Fitting a nanobody to Immunity protein 50

How does a binder cover a surface where aromatic rings lie beside charged side chains? Rings favor burial, while charges are costly to strip of water unless they find partners. Our site on Immunity protein 50, from the Telluria group, mixes both across its strands and flanking loops.

Target, possibly one domain of the protein: MDERFLNWIEYLDNKAALANPFGGRSPSLDRLHLAQIVIGQAGDFHVSLNFAELPEPSPGRWAENGNDSVQLRLSFFDLNKLSISGAAHEGNLDVAASFGPDGQFKISSNQFNVELRYAYVSAALYPFNSAVFEEPKDWYRR

Starting nanobody: DVQLQESGGGLVQAGGSLRLSCAASGSISDFFVLGWWRQAPGKEREFVARINPKGRQKLADSVKGRFTISIDSAENTLALQMNRLKPEDTAVYYCFAFNGLYYWGQGTQVTVSS

Backbone model:
Amino acid sequence: MDERFLNWIEYLDNKAALANPFGGRSPSLDRLHLAQIVIGQAGDFHVSLNFAELPEPSPGRWAENGNDSVQLRLSFFDLNKLSISGAAHEGNLDVAASFGPDGQFKISSNQFNVELRYAYVSAALYPFNSAVFEEPKDWYRR
Amino acid sequence: DVQLQESGGGLVQAGGSLRLSCAASGSISDFFVLGWWRQAPGKEREFVARINPKGRQKLADSVKGRFTISIDSAENTLALQMNRLKPEDTAVYYCFAFNGLYYWGQGTQVTVSS
């Protein structure tokens, strides 16, 4: 089984928010930059993952507006398990992410690993210009 | 621009009930999660309850069995029914909605006298 062809968007509870911009295709999650992890007070878990470049296909307006990449923000709710392990990381981790059966999600690298089980998950897309982008400090709690 | 407005707060004796409502300027079905947090004087804000539009919900242990969260799609409102209120429930109650960003109301005061 070739995991690169799994349609991970199908695991999302808000599929249309990602299927529409990406033309019904799931961009690869094999090489992402891990920008932020947030462990919430109420059993919520959030992660920001940057694509290295705009996936193909993606909306033309993103590039027209000066964006060269997009951040995938995943928000997991009703966690059943959360495991975070690994060596110290430099803050610029290149990772792979994957969804599995029964509410499983993982982030993997040779330095750092996350494994969790969730009841439901939403995603948001945030196109950005990598030259000027600054991660919002509290987008998850305003 | 999402605006949330709470109503239904007030003063009630211990053992009593209140129903809070939260009106949203946009369609409630546009949010992935809606819910309530509260903040008592001198304390950190604490989670009370949340619900998604498909009916999945979670309540904090301290309110289970006493509080009920619901969505009224026809009225486009979120509600929190609070029964068997205790002085410990005294707080400002904030409605929130989440769609990748959190949006908060201004809060409504609930005061439970003994």
């Amino acid at each position: 089984m070739d995991e690169r062809f799994l349609n991970w968007i199908e695991y999302l509870d808000n599929k249309a928010a990602l299927a529409n911009p990406f033309g019904g295709r799931s961009p690869s999650l094999d090489r992402l930059h891990l920008a932020q992890i947030v462990i919430g007070q109420a059993g919520d878990f959030h992660v920001s993952l940057n694509f290295a470049e705009l996936p193909e296909p993606s909306p033309g307006r993103w590039a027209e507006n000066g964006n060269d990449s997009v951040q995938l923000r995943l928000s997991f709710f009703d966690l059943n398990k959360l495991s975070i392990s690994g060596a110290a990381h430099e803050g610029n981790l290149d990772v792979a992410a994957s969804f599995g059966p029964d509410g499983q999600f993982k982030i993997s690298s040779n330095q750092f690993n996350v494994e969790l089980r969730y009841a439901y998950v939403s995603a948001a897309l945030y196109p950005f210009n990598s030259a000027v982008f600054e991660e919002p400090k509290d987008w998850y709690r305003r | 621009d999402v605006q949330l407005q709470e109503s239904g707060g007030g003063l009630v004796q211990a053992g009593g009930s209140l129903r809070l409502s939260c009106a949203a300027s946009g369609s409630i079905s546009d949010f992935f999660v809606l819910g309530w947090w509260r903040q008592a004087p001198g304390k950190e804000r604490e989670f009370v309850a949340r619900i998604n539009p498909k009916g999945r919900q979670k309540l904090a242990d301290s309110v289970k069995g006493r509080f009920t969260i619901s969505i009224d799609s026809a009225e486009n409102t979120l509600a929190l029914q609070m029964n068997r209120l205790k002085p410990e429930d005294t707080a400002v109650y904030y409605c929130f909605a989440f769609n990748g960003l959190y949006y908060w109301g201004q809060g409504t005061q609930v005061t439970v006298s003994s």

Every structure and binding verdict here comes from computation, not experiment. Numbering runs sequentially along each chain, with no antibody scheme. Mutations are always in the nanobody, and each round is compared with the parent sequence, the best design so far.

1. We begin with F32Y, F98S and L101D. In CDR1, F32 lies against target D13, F77 and Y120 through S122; in CDR3, F98 covers target H46, S75 and F77, and L101 meets target W139. The predicted effect on binding is unfavorable. No reliable complex emerges, perhaps because three nonpolar contacts become more polar at once.

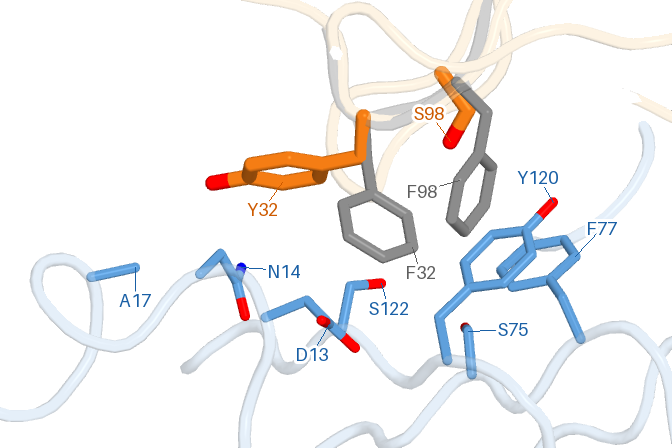
F32Y and F98S overlaid on the parent's pose near target F77 and Y120, with old side chains gray, new ones orange and target residues blue. The close-ups each come from a single predicted structure, whose polar contacts are dashed; a bond that most other predictions lack is treated as absent in the text.

2. F32M replaces the same CDR1 ring, R56K alters a CDR2 contact with target Y120, and Y102F alters a CDR3 contact with target Y140, R141 and R142. If these are introduced, the computed verdict is impairment. The nanobody's placement is uncertain; flexible methionine may substitute poorly for a flat ring.

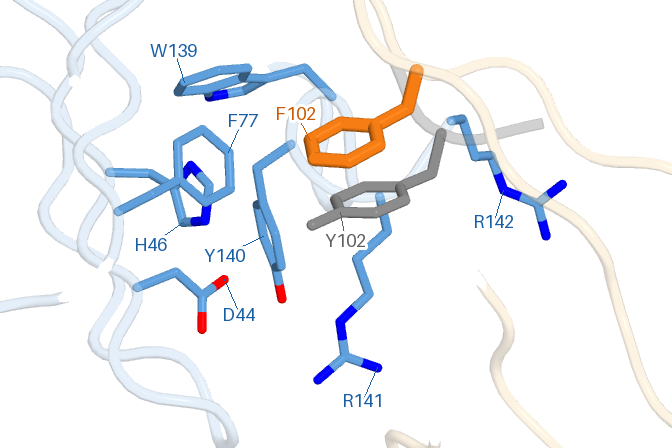
Y102F beside target D44, H46 and W139 through R142.

3. F32R and Y102K replace those two rings, alongside R50L in CDR2. R50 forms a salt bridge with target D78, rests on F77, and hydrogen-bonds to Y120 and the A42 backbone. Engineered into the parent sequence, the mutations are predicted to loosen binding. The new contacts are unresolved, but leucine cannot supply arginine's polar bonds.

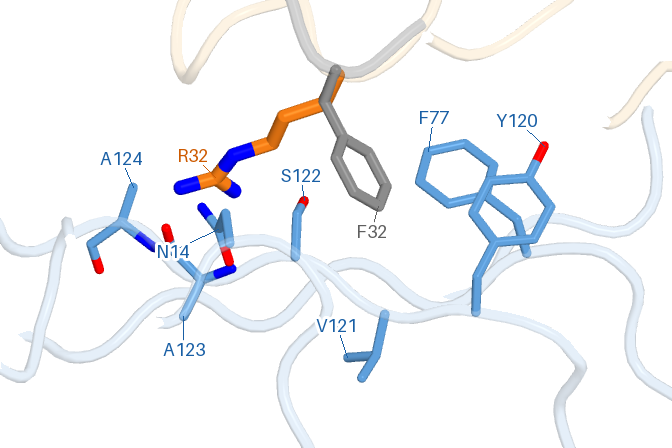
F32R overlaid on the parent's pose, near target F77, Y120 and S122.

4. R50I removes the partner of target D78, and Y102R replaces the ring beside target R141 and R142. The modelled effect is unfavorable. Without a dependable structure, we can only suspect the missing salt bridge or repulsion between arginines.

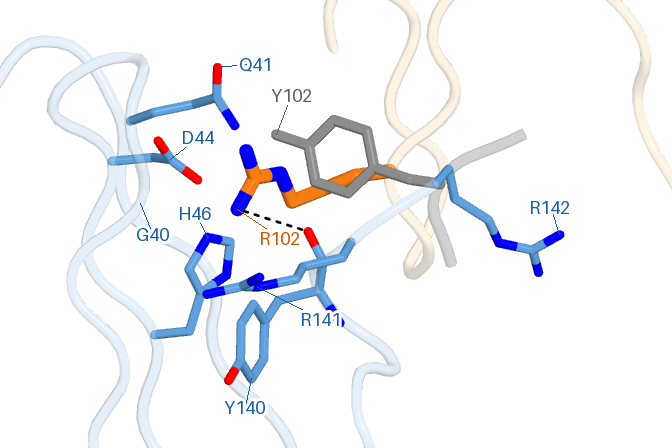
Y102R near target D44, Y140, R141 and R142.

5. K54N changes a CDR2 residue that grazes target D13, and G100Y a CDR3 residue that brushes target A124 and W139. With both introduced, the prediction is impairment. No clear binding arrangement appears, and tyrosine may be too bulky here.

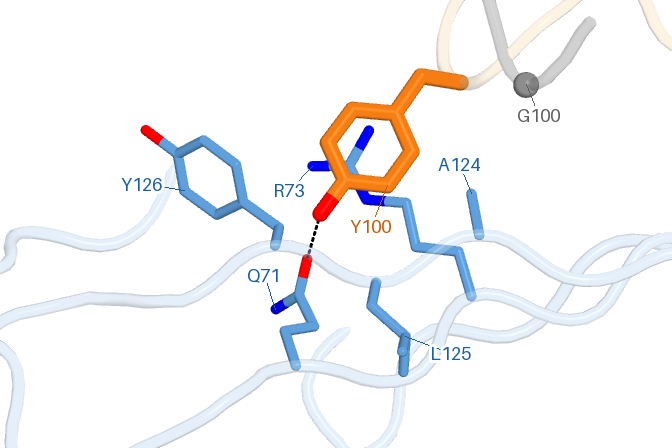
G100Y near target R73, A124 and Y126.

6. R50L, N52T and L101R alter, respectively, the bridge to target D78, a faint CDR2 contact with target Y120, and the contact with target W139. Together they are expected to loosen binding. The geometry is unsettled, with the loss of R50's bonds again a plausible cause.

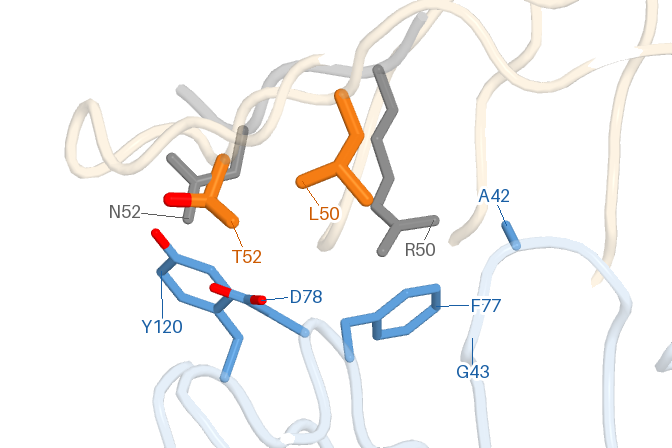
R50L and N52T facing target A42, F77, D78 and Y120.

7. F98I and L101I put isoleucine where the parent touches target F77 and W139. The computed effect is unfavorable, and the complex cannot be placed reliably. Both positions stay nonpolar, which suggests that shape matters too.

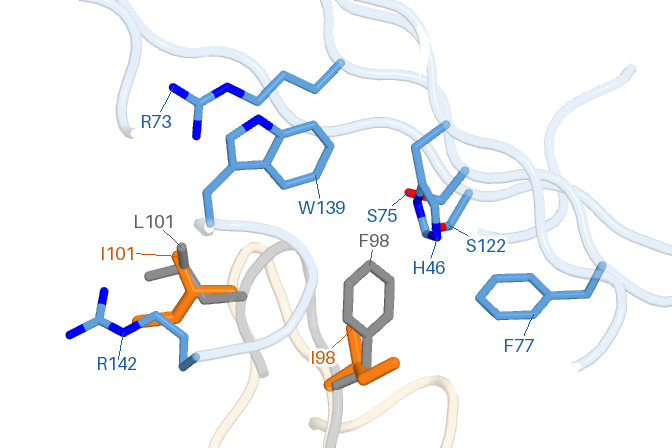
F98I and L101I overlaid on the parent's pose, near target S75, F77 and W139.

8. F98W enlarges the ring over target S75 and F77, while Y102R replaces the one against target Y140. The predicted verdict is impairment. No trustworthy structure tells us whether bulk or charge is responsible.

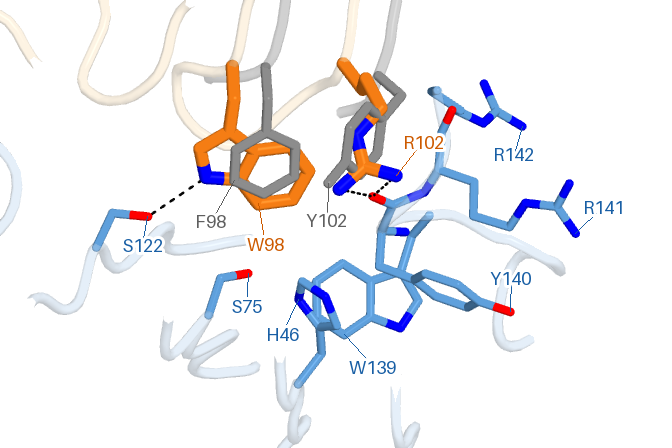
F98W and Y102R near target H46, S75 and W139 through R142.

9. F32T and R50F change two residues that each touch target F77 and Y120. Built into the parent sequence, they loosen modelled binding. The orientation is uncertain, but a ring at 50 apparently cannot make up for what is removed.

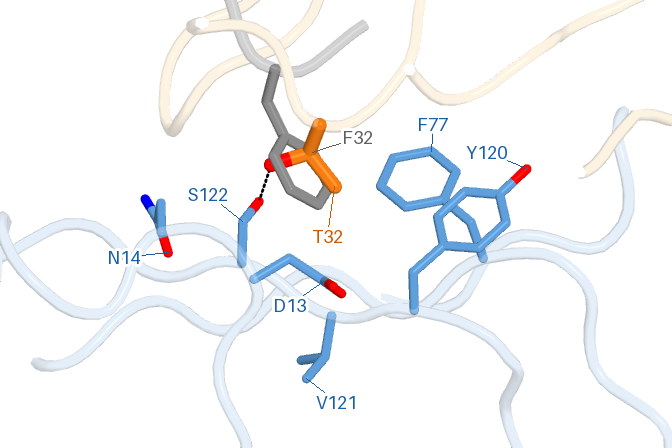
F32T beside target D13, F77 and Y120.

10. F98L and Y102L replace the rings against target F77 and Y140. The predicted effect is unfavorable, so the starting nanobody remains the parent sequence. No convincing complex forms in the model; leucines may cover these surfaces less well than rings.

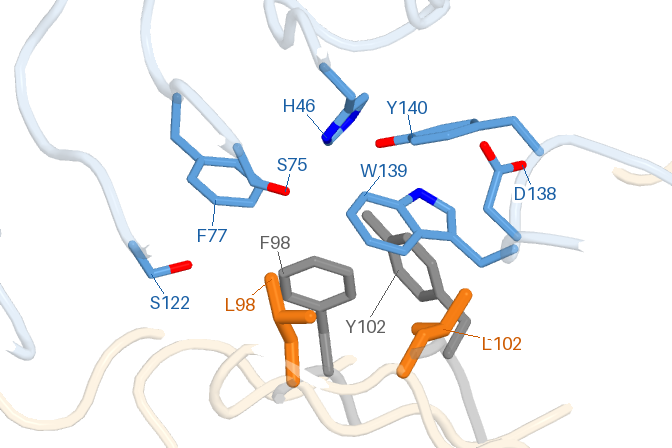
F98L and Y102L near target H46, F77, W139 and Y140.

11. N52G and G100N alter two light contacts, one with target Y120 and the other with target A124 and W139. If they are introduced, the computed verdict is a large improvement, and both carry forward. N100 settles against target A124, while G52 still only grazes Y120. Nanobody P53 gains contact with target Y120 and framework W37 with target R141, although nanobody W104 loses its hydrogen bond to the R141 backbone. Glycine may let CDR2 seat its neighboring proline better, but neither mutation is tested alone.

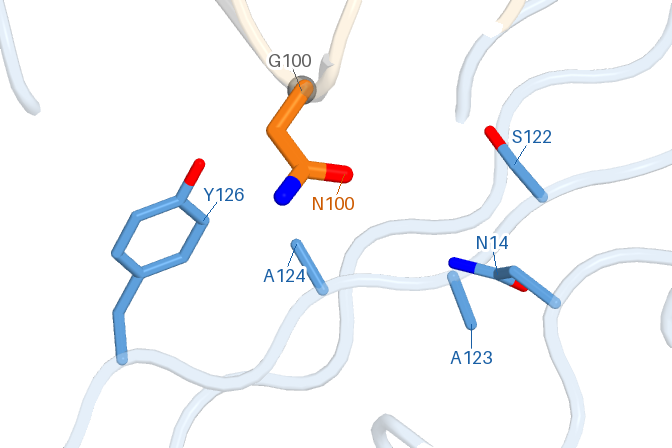
G100N beside target S122, A124 and Y126.

12. P53K replaces that proline on target Y120, and K58F changes a CDR2 residue skimming target A42 and D78. In the new parent sequence, they are predicted to loosen binding greatly. The placement becomes unreliable, possibly because proline's rigidity helps shape the loop.

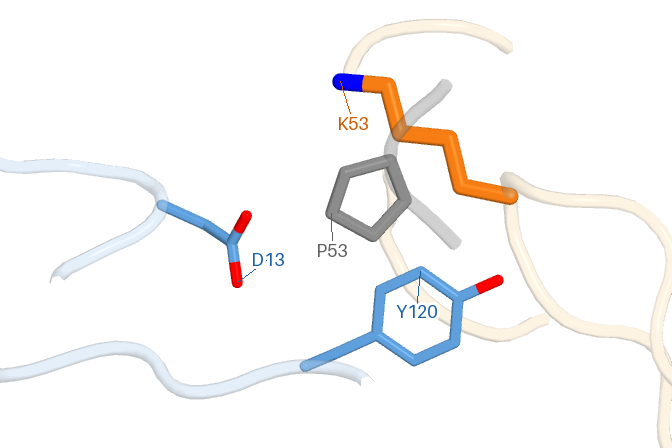
P53K near target D13 and Y120.

13. F32V shrinks the broad CDR1 contact, N100G removes the side chain on target A124, and Y102F deletes a hydroxyl now bonded to target D44. The modelled effect is unfavorable. G100 gains a backbone hydrogen bond to target Y126, but F102 retains only target Y140, and V32 reaches only target N14 and S122. Losing the ring against target F77 and Y120 is a likely cost.

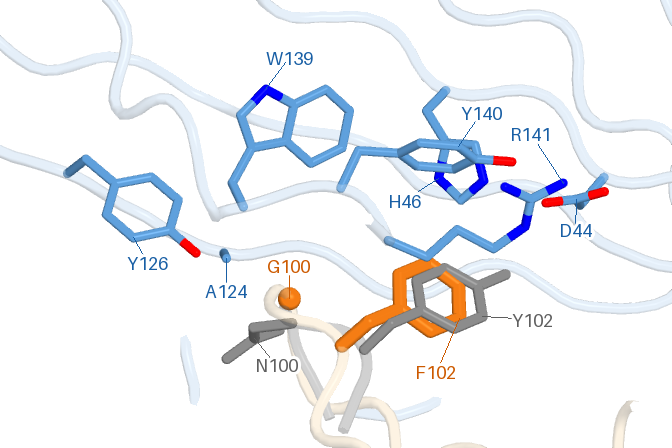
Y102F and N100G near target D44, A124, Y126 and Y140.

14. K58H, N100Q and Y102Q change the residues that respectively skim target D78, touch A124, and bond to D44 while resting on Y140 and R141. The predicted verdict is severe impairment. The new contacts cannot be established, though removing the ring at 102 is again suspect.

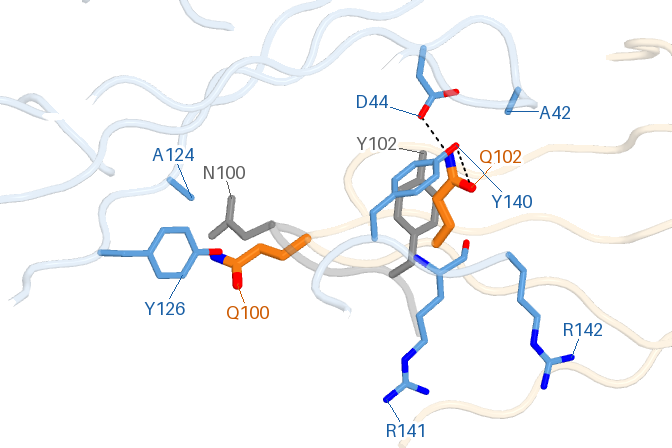
Y102Q and N100Q near target D44, A124, Y140 and R141.

15. L34V changes a CDR1 residue with no persistent target contact, L101D replaces the leucine on target W139, and Y102F removes the hydroxyl bonded to target D44. Engineered into the parent sequence, they tighten predicted binding, and all are kept. D101 forms a salt bridge with target R73, and F102 lies against target H46, W139 and Y140. Nanobody F98 gives up target H46, and nanobody W37 gives up R141. Plausibly, F102 takes over covering W139 while aspartate adds a charge pair. L101D and Y102F each appeared in earlier losing combinations, so their context seems to matter.

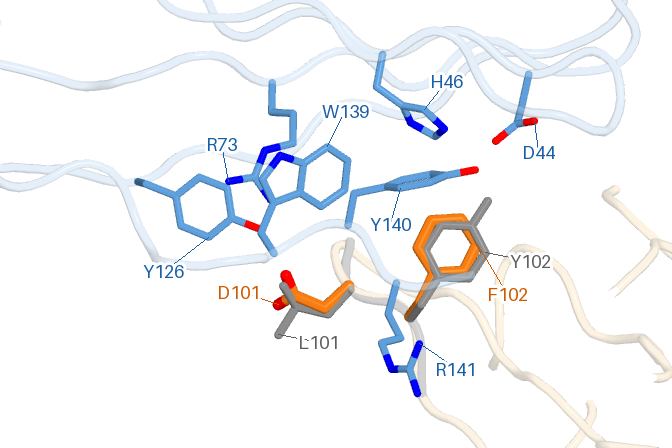
Y102F and L101D among target H46, R73, W139 and Y140.

16. R56Q removes a charge beside target Y120, and N100G removes the side chain on target A124. The computed effect is favorable, and both join the parent sequence. Q56 still touches Y120, the G100 backbone and D101 both hydrogen-bond to target Y126, and nanobody F32 adds target N14. Better seating of CDR3 may explain the gain, though R56Q could contribute. Since asparagine at 100 proves dispensable here, N52G may have mattered more in round 11.

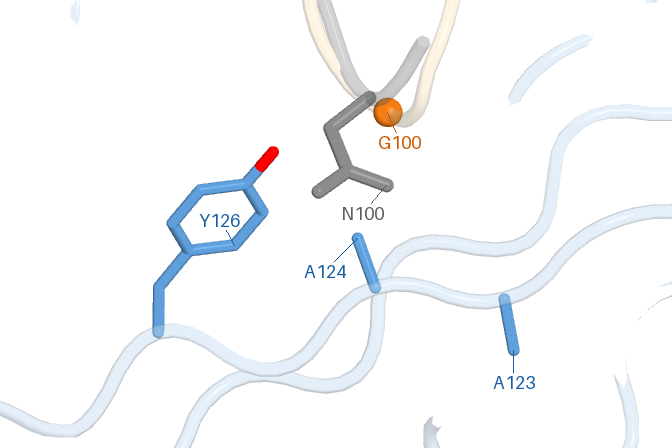
N100G beside target A123, A124 and Y126.

17. P53L replaces the proline on target Y120, and D101V removes the partner of target R73 and Y126. If both are introduced, the expected verdict is a large impairment. L53 merely brushes target D13, and V101 only grazes target R73, Y126 and W139. Nanobody F102 also loses W139. A new salt bridge from nanobody K54 to target D13 apparently cannot offset the disruption in both loops.

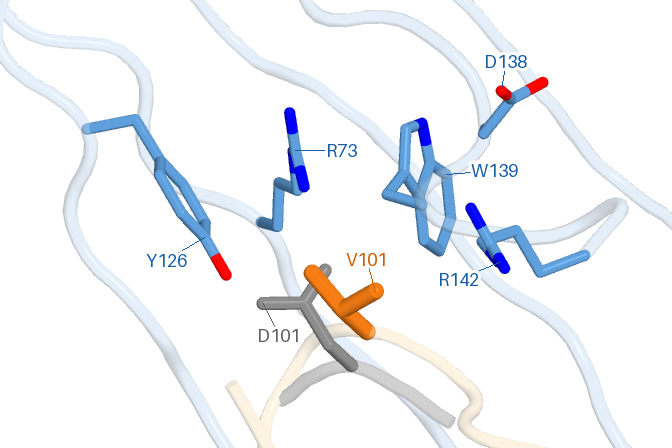
D101V near target R73, Y126 and W139.

The best design overall comes from round 16. It carries L34V, N52G, R56Q, L101D and Y102F, has a confidently modelled interface, and is predicted to bind far better than the start.

Final nanobody: DVQLQESGGGLVQAGGSLRLSCAASGSISDFFVVGWWRQAPGKEREFVARIGPKGQQKLADSVKGRFTISIDSAENTLALQMNRLKPEDTAVYYCFAFNGDFYWGQGTQVTVSS

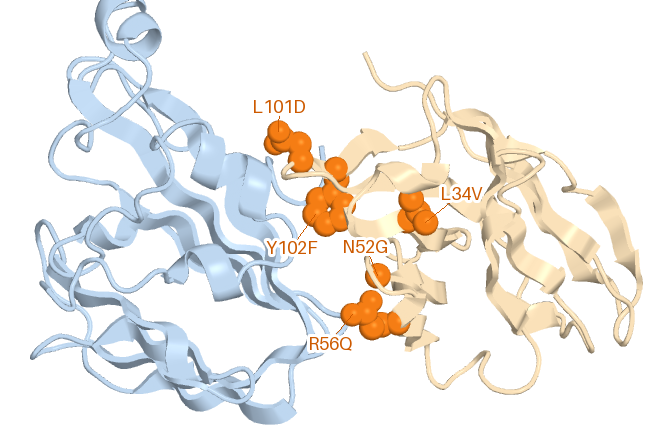
The final complex, with the target pale blue, the nanobody pale orange and side chains that differ from the start as orange spheres.

What does this target want? The predictions favor a nonpolar cluster of nanobody F32, V33 and F98 around target F77, plus a ring at 102 against target W139 and Y140. They favor matched charges beside these contacts, with nanobody R50 facing target D78 and nanobody D101 facing target R73. Framework W37, R45 and F47 add contacts along target Q41 and A42. In the nanobody's loops, the preferred design has glycine at 52, proline at 53 and glutamine at 56 near target Y120, and glycine at 100 offering its backbone to target Y126.

The predictions disfavor combinations that replace F32, F98, R50 or P53, remove the ring at 102, exchange D101 for valine, or put something larger than asparagine at 100. Because every round changes several residues, these preferences are inferred from combinations and are best applied together.